# Mutating a minibinder against ParM/StbA

The target is the plasmid segregation protein ParM/StbA N-terminal domain-containing protein from Enterobacterales.

Target sequence: MMNIYCDDGSTNVKLAWFAEGTLNTSISANSFRHGWKVADFGANAFNYQAGLLKYTWDSVSRDAVPTTNVEYQYGDMNLLAVHHALLNSGLAPQPVSLTVTLPLSEYYDQDCQKNEDNIARKRSNLLRELTVNKRERFTITDVKVMPESLPAAFSRLARLKPGPAETSLIIDLGGHHARCRDHCGAV

Starting binder, 69 residues: SVRYRLLILSFEGKNVVITVRLDGDKMKARILEEDEIPYSSDGLTDEEVEQVEELIEENAEEIKEVVRR

Backbone model:
């Protein structure tokens, strides 16, 4: 079963997957509006239904639903965005396992433990049924939720080497640029 | 004014990722578990975990300073 890494950000969904040892990537814009548009005249219109609500993808729409709030992570827009990205990846519809992200303030609770309720909400939302006018869609069989920014941080880790001393190196992974002090190799 | 960060500590040639929550001057931190990391890494023994937890406490003021930037 194909495993797909999914940076499901609010403005774009970025996918990555390995096929025959080659890393493949794709990006899809989150540009959805309420309601369906005429599928027969659009040839390949993407008309979605999630629960009771209907949406369409529209690349040139000033009426796009905003995705800038935290509820994006747990609602119809995230579900649509991920499925739309999959449909436009170049992969044929198939069962997939996903790794997705949550912002740190959502992934962790006030005691720095995993927020299991939020992680479960994220997973459950992505496992919901979705219909699309094309009738073929991906089947999401499993969802793993990880804290945001961690995959990008590991490429930066590969460029940073701990010094031979036992001193700790402290590197901010999640938003500040206070890296590489005078002792980048010594902590 | 609540901040969340992932920080990397160097410990005996290993990179150890911690999550940090800073609320004013109150800091909480924890070592990430394997299911929170997308890539394989060298694990820590139970003894190494205790040593890293002591390192976090010993360096709490430096960690807070990093998180506040």
């Amino acid at each position: 079963m194909m495993n797909i890494y999914c940076d499901d950000g609010s403005t774009n969904v970025k996918l990555a997957w390995f096929a025959e040892g080659t890393l493949n990537t794709s990006i899809s814009a989150n540009s959805f509006r309420h309601g369906w548009k005429v599928a027969d005249f659009g040839a390949n219109a993407f008309n979605y239904q999630a629960g009771l609500l209907k949406y369409t993808w529209d690349s040139v729409s000033r009426d796009a639903v905003p995705t800038t709030n935290v509820e994006y992570q747990y609602g119809d827009m995230n579900l649509l965005a991920v499925h739309h990205a999959l449909l436009n990846s170049g992969l044929a519809p198939q069962p997939v396992s996903l790794t997705v992200t949550l912002p740190l303030s959502e992934y962790y609770d006030q005691d720095c433990q995993k927020n299991e309720d939020n992680i479960a909400r994220k997973r459950s939302n992505l496992l919901r049924e979705l219909t699309v006018n094309k009738r073929e869609r991906f089947t999401i069989t499993d969802v793993k939720v990880m804290p945001e920014s961690l995959p990008a941080a590991f490429s930066r880790l590969a460029r940073l080497k701990p010094g031979p001393a036992e001193t700790s190196l402290i590197i901010d992974l999640g938003g500040h640029h206070a890296r590489c002090r005078d002792h980048c190799g010594a902590v | 004014s609540v901040r969340y960060r992932l920080l990397i500590l160097s410990f005996e040639g290993k990179n150890v990722v911690i999550t940090v929550r800073l609320d004013g001057d109150k800091m909480k931190a924890r070592i990430l578990e394997e299911d929170e990391i997308p890539y394989s890494s060298d694990g820590l023994t139970d003894e190494e975990v205790e040593q890293v937890e002591e390192l976090i406490e010993e360096n709490a003021e430096e960690i807070k300073e990093v998180v506040r930037r």

All structures and binding changes described here are computed predictions, not measurements.

## Trial 1: Y4W and I8T

On the binder's first strand, Y4 rests against target L104, S105 and Y108, while I8 contacts target L157, I171 and L173 and hydrogen-bonds to I171 through the backbone. With Y4W and I8T, how would the binder fare against the reference, the best design so far?

It is predicted to do better, and becomes the new reference. W4 keeps the tyrosine's partners and adds target D109 and C112. T8 retains only L157, and binder L6 loses its backbone bond to target L173. The broader indole ring may outweigh these losses, though neither mutation is tested alone.

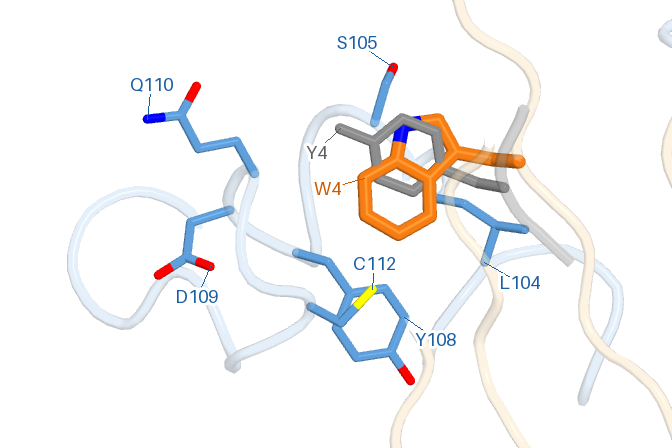
Y4W near target L104, S105, Y108, D109 and C112, with the old side chain gray, the new one orange and the target's residues blue. In every panel, a dashed line is a polar contact in that particular model; the description keeps to bonds found in a majority of the models.

## Trial 2: N15F and R69Y

Binder N15, on the second strand, grazes target L157 and L160, while the terminal R69 has no lasting contact. Imagine a version with N15F and R69Y: how would its affinity compare?

Predicted affinity is lower, so the reference stays. F15 meets target L157, P162 and I170, Y69 finds no steady partner, and the binder shifts. The added nonpolar contacts do not explain the decline.

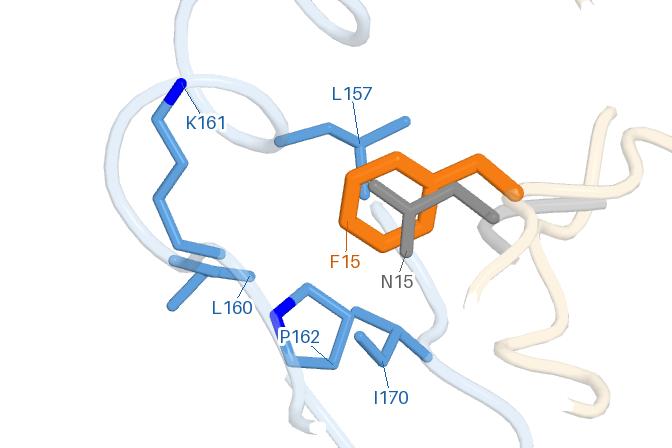
N15F near target L157, L160, P162 and I170.

## Trial 3: R30T and E36N

Binder R30, on the third strand, lies against target C112 and Q113 and hydrogen-bonds to the C112 backbone. E36, in a binder loop, contacts target Y107 and K114 and hydrogen-bonds to Y108. Do R30T and E36N raise, lower or preserve binding?

They lower predicted binding sharply and are dropped. The binder cannot be placed reliably. Both replacements are shorter and uncharged, so either might fall short of its polar partners.

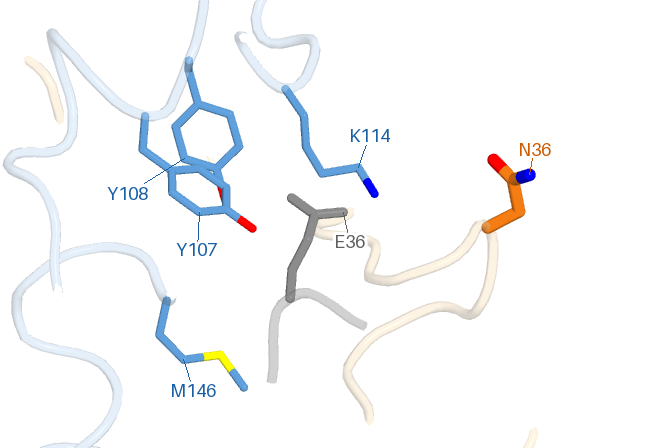
E36N laid onto the earlier pose, near target Y107, Y108 and K114.

## Trial 4: T8I and E36D

Binder T8 touches target L157, and E36 reaches Y107, Y108 and K114. Does the T8I and E36D variant hold onto the target as well as before?

No, it is predicted to hold less well and is set aside. I8 contacts target L157, L160 and L173 and forms a backbone bond with I170. D36 makes a salt bridge to K114 but loses both tyrosines, and binder R30 trades its C112 hydrogen bond for one to Q113. Aspartate may keep a useful charge while lacking glutamate's reach, although the restored isoleucine could also contribute.

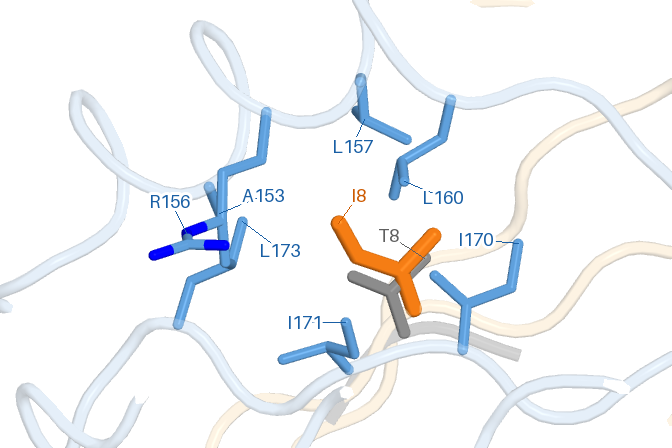
T8I near target L157, L160, I170 and L173.

## Trial 5: R5N and V17F

Binder R5, on the first strand, only brushes target L104, as V17 on the second does L157. How would R5N and V17F change the interaction?

They are predicted to weaken it and are not kept. N5 still brushes L104, and F17 has no steady partner. The contacts offer little explanation, though a bulky ring might fit poorly in the binder's sheet.

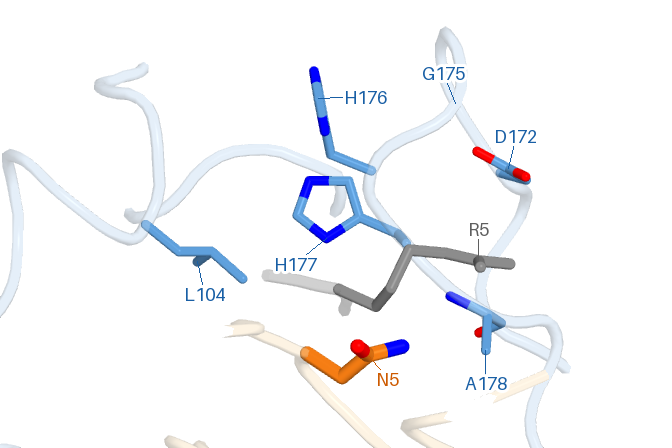
R5N near target L104, D172 and H176.

## Trial 6: F11W and E36R

Binder F11, on the first strand, has no lasting target contact, while E36 sits against target Y107, Y108 and K114. How do F11W and E36R rate as a modification?

They are very harmful in the prediction and are discarded. No dependable pose emerges. Arginine would put a positive charge beside K114, a plausible source of repulsion, but W11 may share the blame.

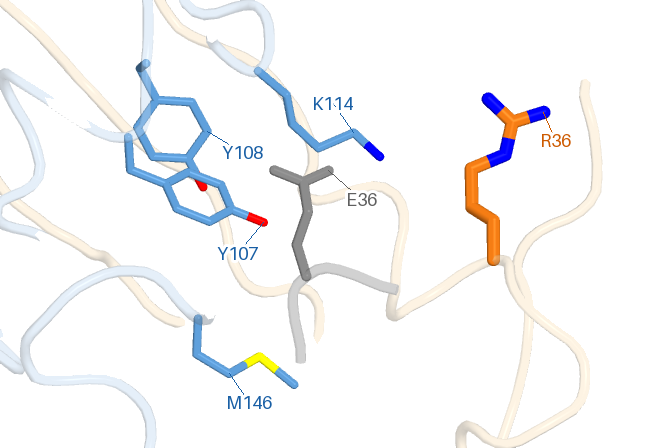
E36R laid onto the earlier pose, near target Y107, Y108 and K114.

## Trial 7: F11L and E36Y

Again, binder F11 has no steady partner and E36 meets target Y107, Y108 and K114. Were the binder to carry F11L and E36Y, how would it fare?

It is predicted to do far worse, and the reference stands. Its placement is uncertain. Tyrosine can hydrogen-bond, but it is bulky and offers K114 no negative charge. L11 might separately unsettle the binder's fold.

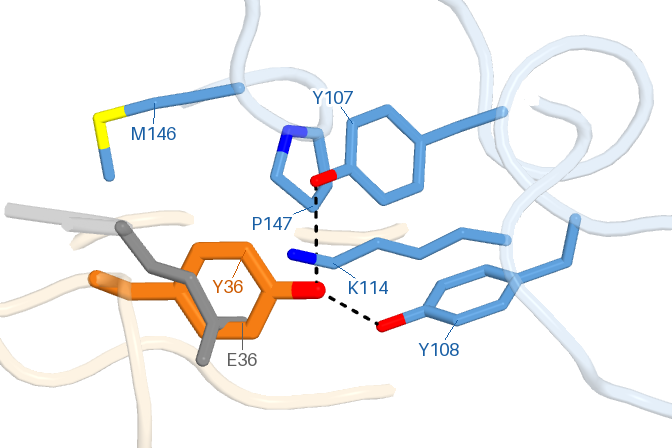
E36Y near target Y107, Y108, K114 and M146.

## Trial 8: W4S and E36V

Binder W4 covers target L104, S105, Y108, D109 and C112, and E36 hydrogen-bonds to that same Y108. How would affinity compare with W4S and E36V?

Expected affinity is much lower, so neither is retained. The model finds no convincing arrangement. Serine gives up the broad ring and valine has no side-chain hydrogen bonding, which probably undermines the grip around Y108 from both positions.

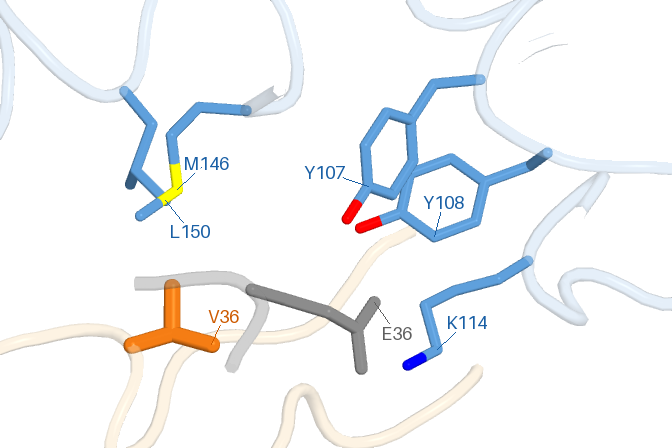
E36V laid onto the earlier pose, near target Y107, Y108 and K114.

## Trial 9: R5Y and E36R

Binder R5 lightly touches target L104, and E36 lies beside K114 and the tyrosines Y107 and Y108. Consider R5Y with E36R: is binding raised, lowered or preserved?

Predicted binding drops steeply, and the pair is rejected. The pose is again unresolved. E36R has now fared badly with different companions, which strengthens the case against a positive charge here without clearing Y5.

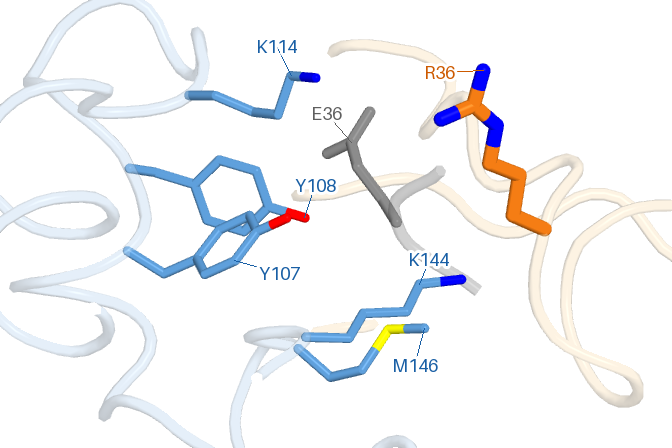
E36R laid onto the earlier pose, near target Y107, Y108, K114 and K144.

## Trial 10: S10I and N15R

Binder S10, on the first strand, has no persistent contact, and N15 skims target L157 and L160. Does the S10I and N15R variant hold on as well as before?

Yes, about as well in the prediction, so the reference is unchanged. I10 contacts target I171 and R15 leans on L160. This edge of the interface seems to tolerate larger side chains without rewarding them.

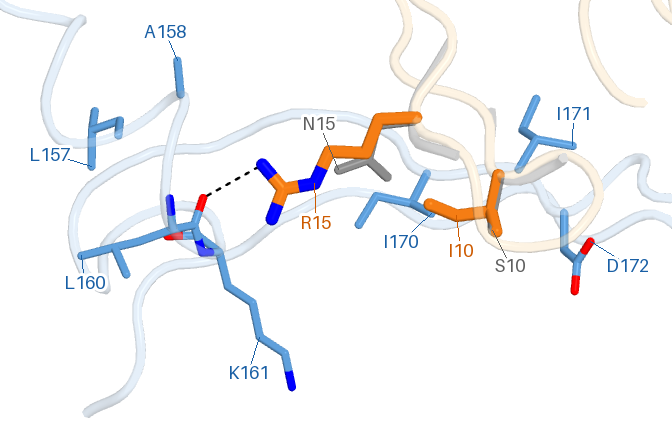
S10I and N15R near target L157, L160 and I171, with the old binder laid onto the new pose.

## Trial 11: F11Y and R21Y

Binder F11 has no regular target partner, while R21, on the second strand, rests against target Q110. How would F11Y and R21Y change the interaction?

They are predicted to weaken it greatly and are left behind. Y11 remains unengaged, Y21 still meets Q110, and binder W4 loses target C112. Such small changes hardly account for the drop. Arginine's charge may suit the nearby acidic target D109 and D111, or F11 may support the binder's fold.

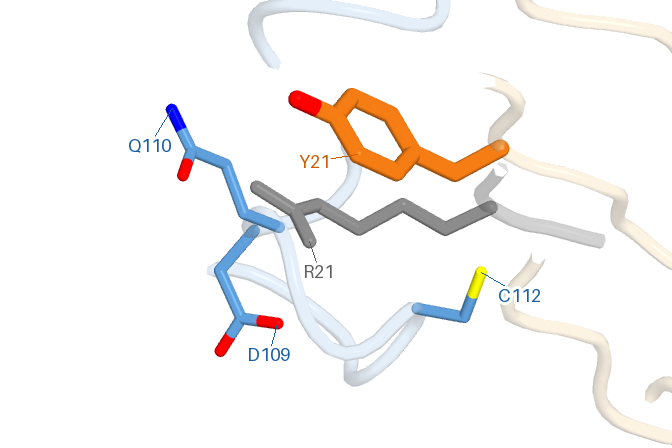
R21Y near target D109, Q110 and C112.

## Trial 12: L9K and T19V

Binder L9, on the first strand, just reaches target L169, and T19, on the second, sits against Y108 and C112. How do L9K and T19V rate?

They are predicted to be beneficial, and this variant becomes the reference. K9 has no steady contact, while V19 keeps Y108 and C112. The binder shifts, losing its D35 salt bridge to target K114, its W4 contact with D109 and its E36 contact with Y107. Valine replaces threonine's hydroxyl with a methyl, which may suit these largely nonpolar partners, but its effect cannot be separated from that of K9.

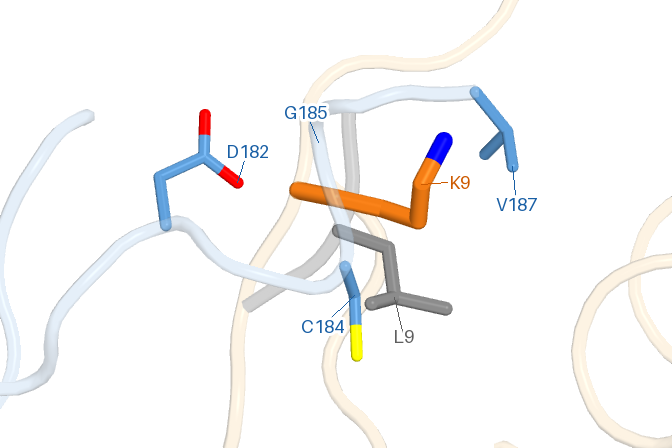
L9K near target D182, C184 and V187, with the old binder laid onto the new pose.

## Trial 13: V19W and Y39M

Binder V19 nestles against target Y108 and C112, and Y39, in a loop, touches target F154. With V19W and Y39M, how would the binder fare?

It is predicted to fare much worse, and the reference holds. No trustworthy pose is found. Tryptophan may overfill a space that suits valine, while methionine gives up an aromatic pairing with F154.

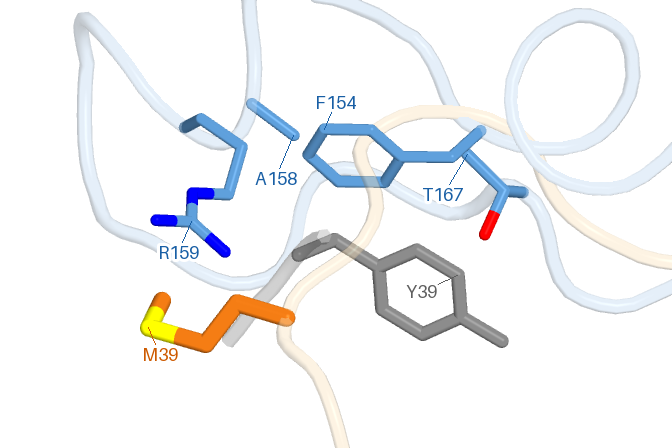
Y39M laid onto the earlier pose, near target F154, A158 and R159.

## Trial 14: K9I and N15R

Neither binder K9 nor N15 steadily touches the target in the reference. Imagine K9I together with N15R: how would affinity compare?

Predicted affinity is roughly unchanged, and the reference stays. I9 meets target L169, R15 remains unengaged, and a shift restores the salt bridge from binder D35 to target K114. Lysine therefore seems dispensable at position 9, which hints, without proving it, that V19 drove the gain in trial 12.

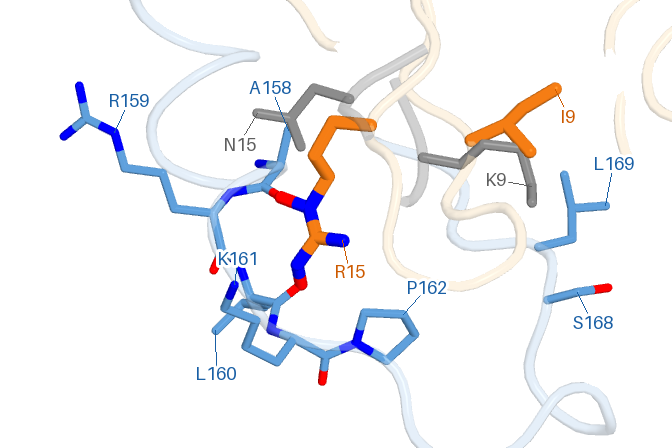
K9I and N15R near target L160, P162 and L169, with the old binder laid onto the new pose.

## Trial 15: R30E and R69E

Binder R30 contacts target C112 and Q113 and hydrogen-bonds to the C112 backbone, while R69 grazes target H183. Do R30E and R69E raise, lower or preserve binding?

They lower predicted binding substantially and are not adopted. The binder's position becomes uncertain. Glutamate cannot donate a hydrogen bond as arginine does, and it brings negative charge toward an acidic loop, making R30E the likelier cause.

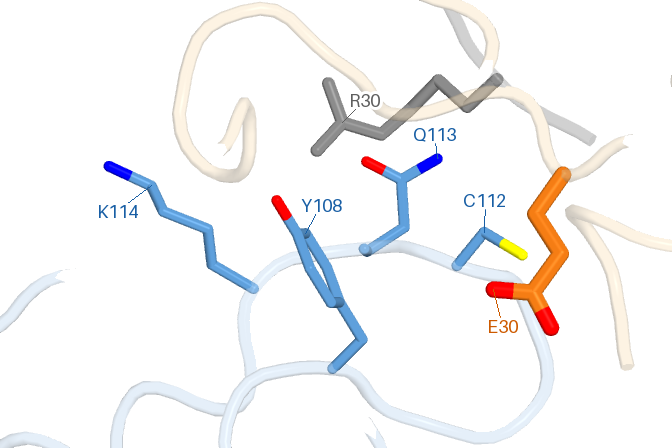
R30E laid onto the earlier pose, near target C112, Q113 and K114.

## Trial 16: L7V and E62Y

Binder L7, on the first strand, has a faint contact with target L173, as does E62, in the helix, with A186. Does the L7V and E62Y variant hold on as well as before?

No, its predicted hold is weaker, so it is passed over. Neither new residue has a steady partner. The binder shifts, gaining a salt bridge from D35 to target K114 and a hydrogen bond from E36 to target Y108. These contacts leave the decline unexplained.

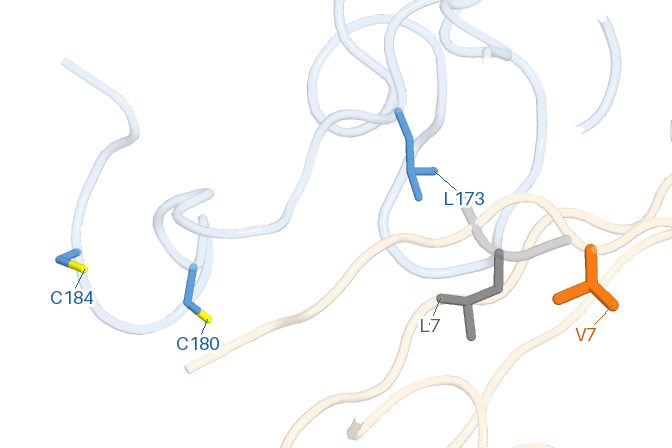
L7V near target L173, C180 and C184.

## Trial 17: L7S and R30Q

Binder L7 brushes target L173, and R30 engages C112 and Q113. How would L7S and R30Q change the interaction?

They are predicted to weaken it severely, and the reference remains. No reliable complex emerges. Glutamine can donate hydrogen bonds but lacks arginine's length and charge, and serine removes nonpolar bulk from the strand. Either could matter.

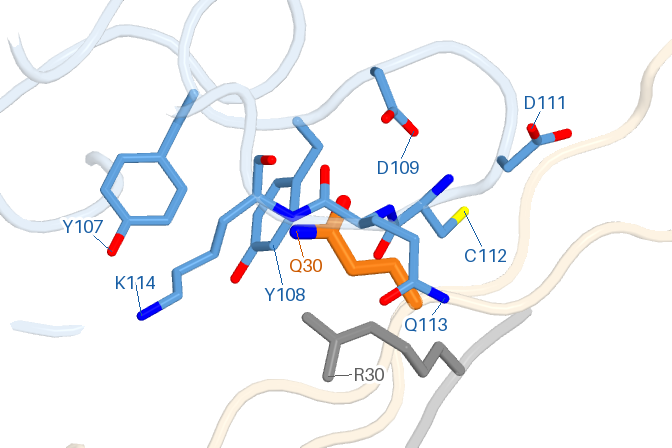
R30Q laid onto the earlier pose, near target D111, C112 and Q113.

## The best design and what the target favors

The best design comes from trial 12 and carries Y4W, I8T, L9K and T19V. It is predicted to bind far better than the start, with a confidently modelled interface.

Final sequence: SVRWRLLTKSFEGKNVVIVVRLDGDKMKARILEEDEIPYSSDGLTDEEVEQVEELIEENAEEIKEVVRR

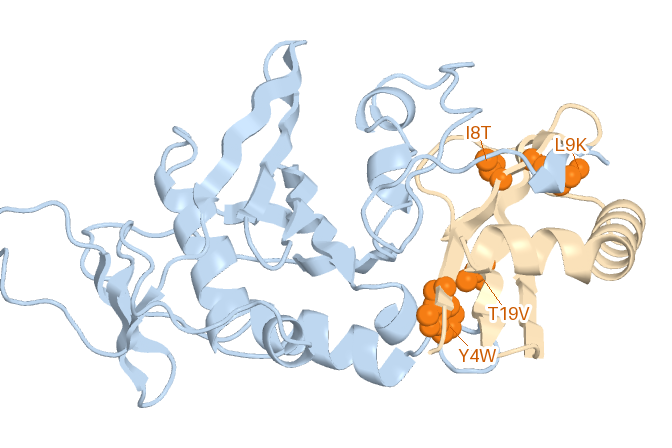
The whole final complex, with the target pale blue, the binder pale orange and side chains that differ from the start as orange spheres.

The predictions favor nonpolar cover around target Y108: a broad aromatic at binder position 4, which also meets L104 and S105, and a compact side chain such as valine at 19, which also meets C112. Binder L6 covers target L104 and L150, P38 meets M146, L150 and F154, and Y39 adds a ring against F154. On the first strand, R5 reaches target L173 and the small T8 touches I170 and I171.

Along target loop Q110 to Q113, the predictions favor long, positive side chains. Binder R21 meets Q110, K28 forms a salt bridge with D111, and R30 hydrogen-bonds to the C112 backbone. Glutamate is favored at binder position 36, although its contacts are not steady in the final pose. Every variant replacing E36 or R30 does worse, with the acidic D36 variant suffering least.

The predictions also caution against changing binder F11, shrinking L7 or W4, and adding great bulk at 19. Because mutations always come in pairs, these individual preferences remain inferences. Extra contacts from binder positions 9, 10 and 15 bring no predicted gain, so touching more of the target is not enough by itself.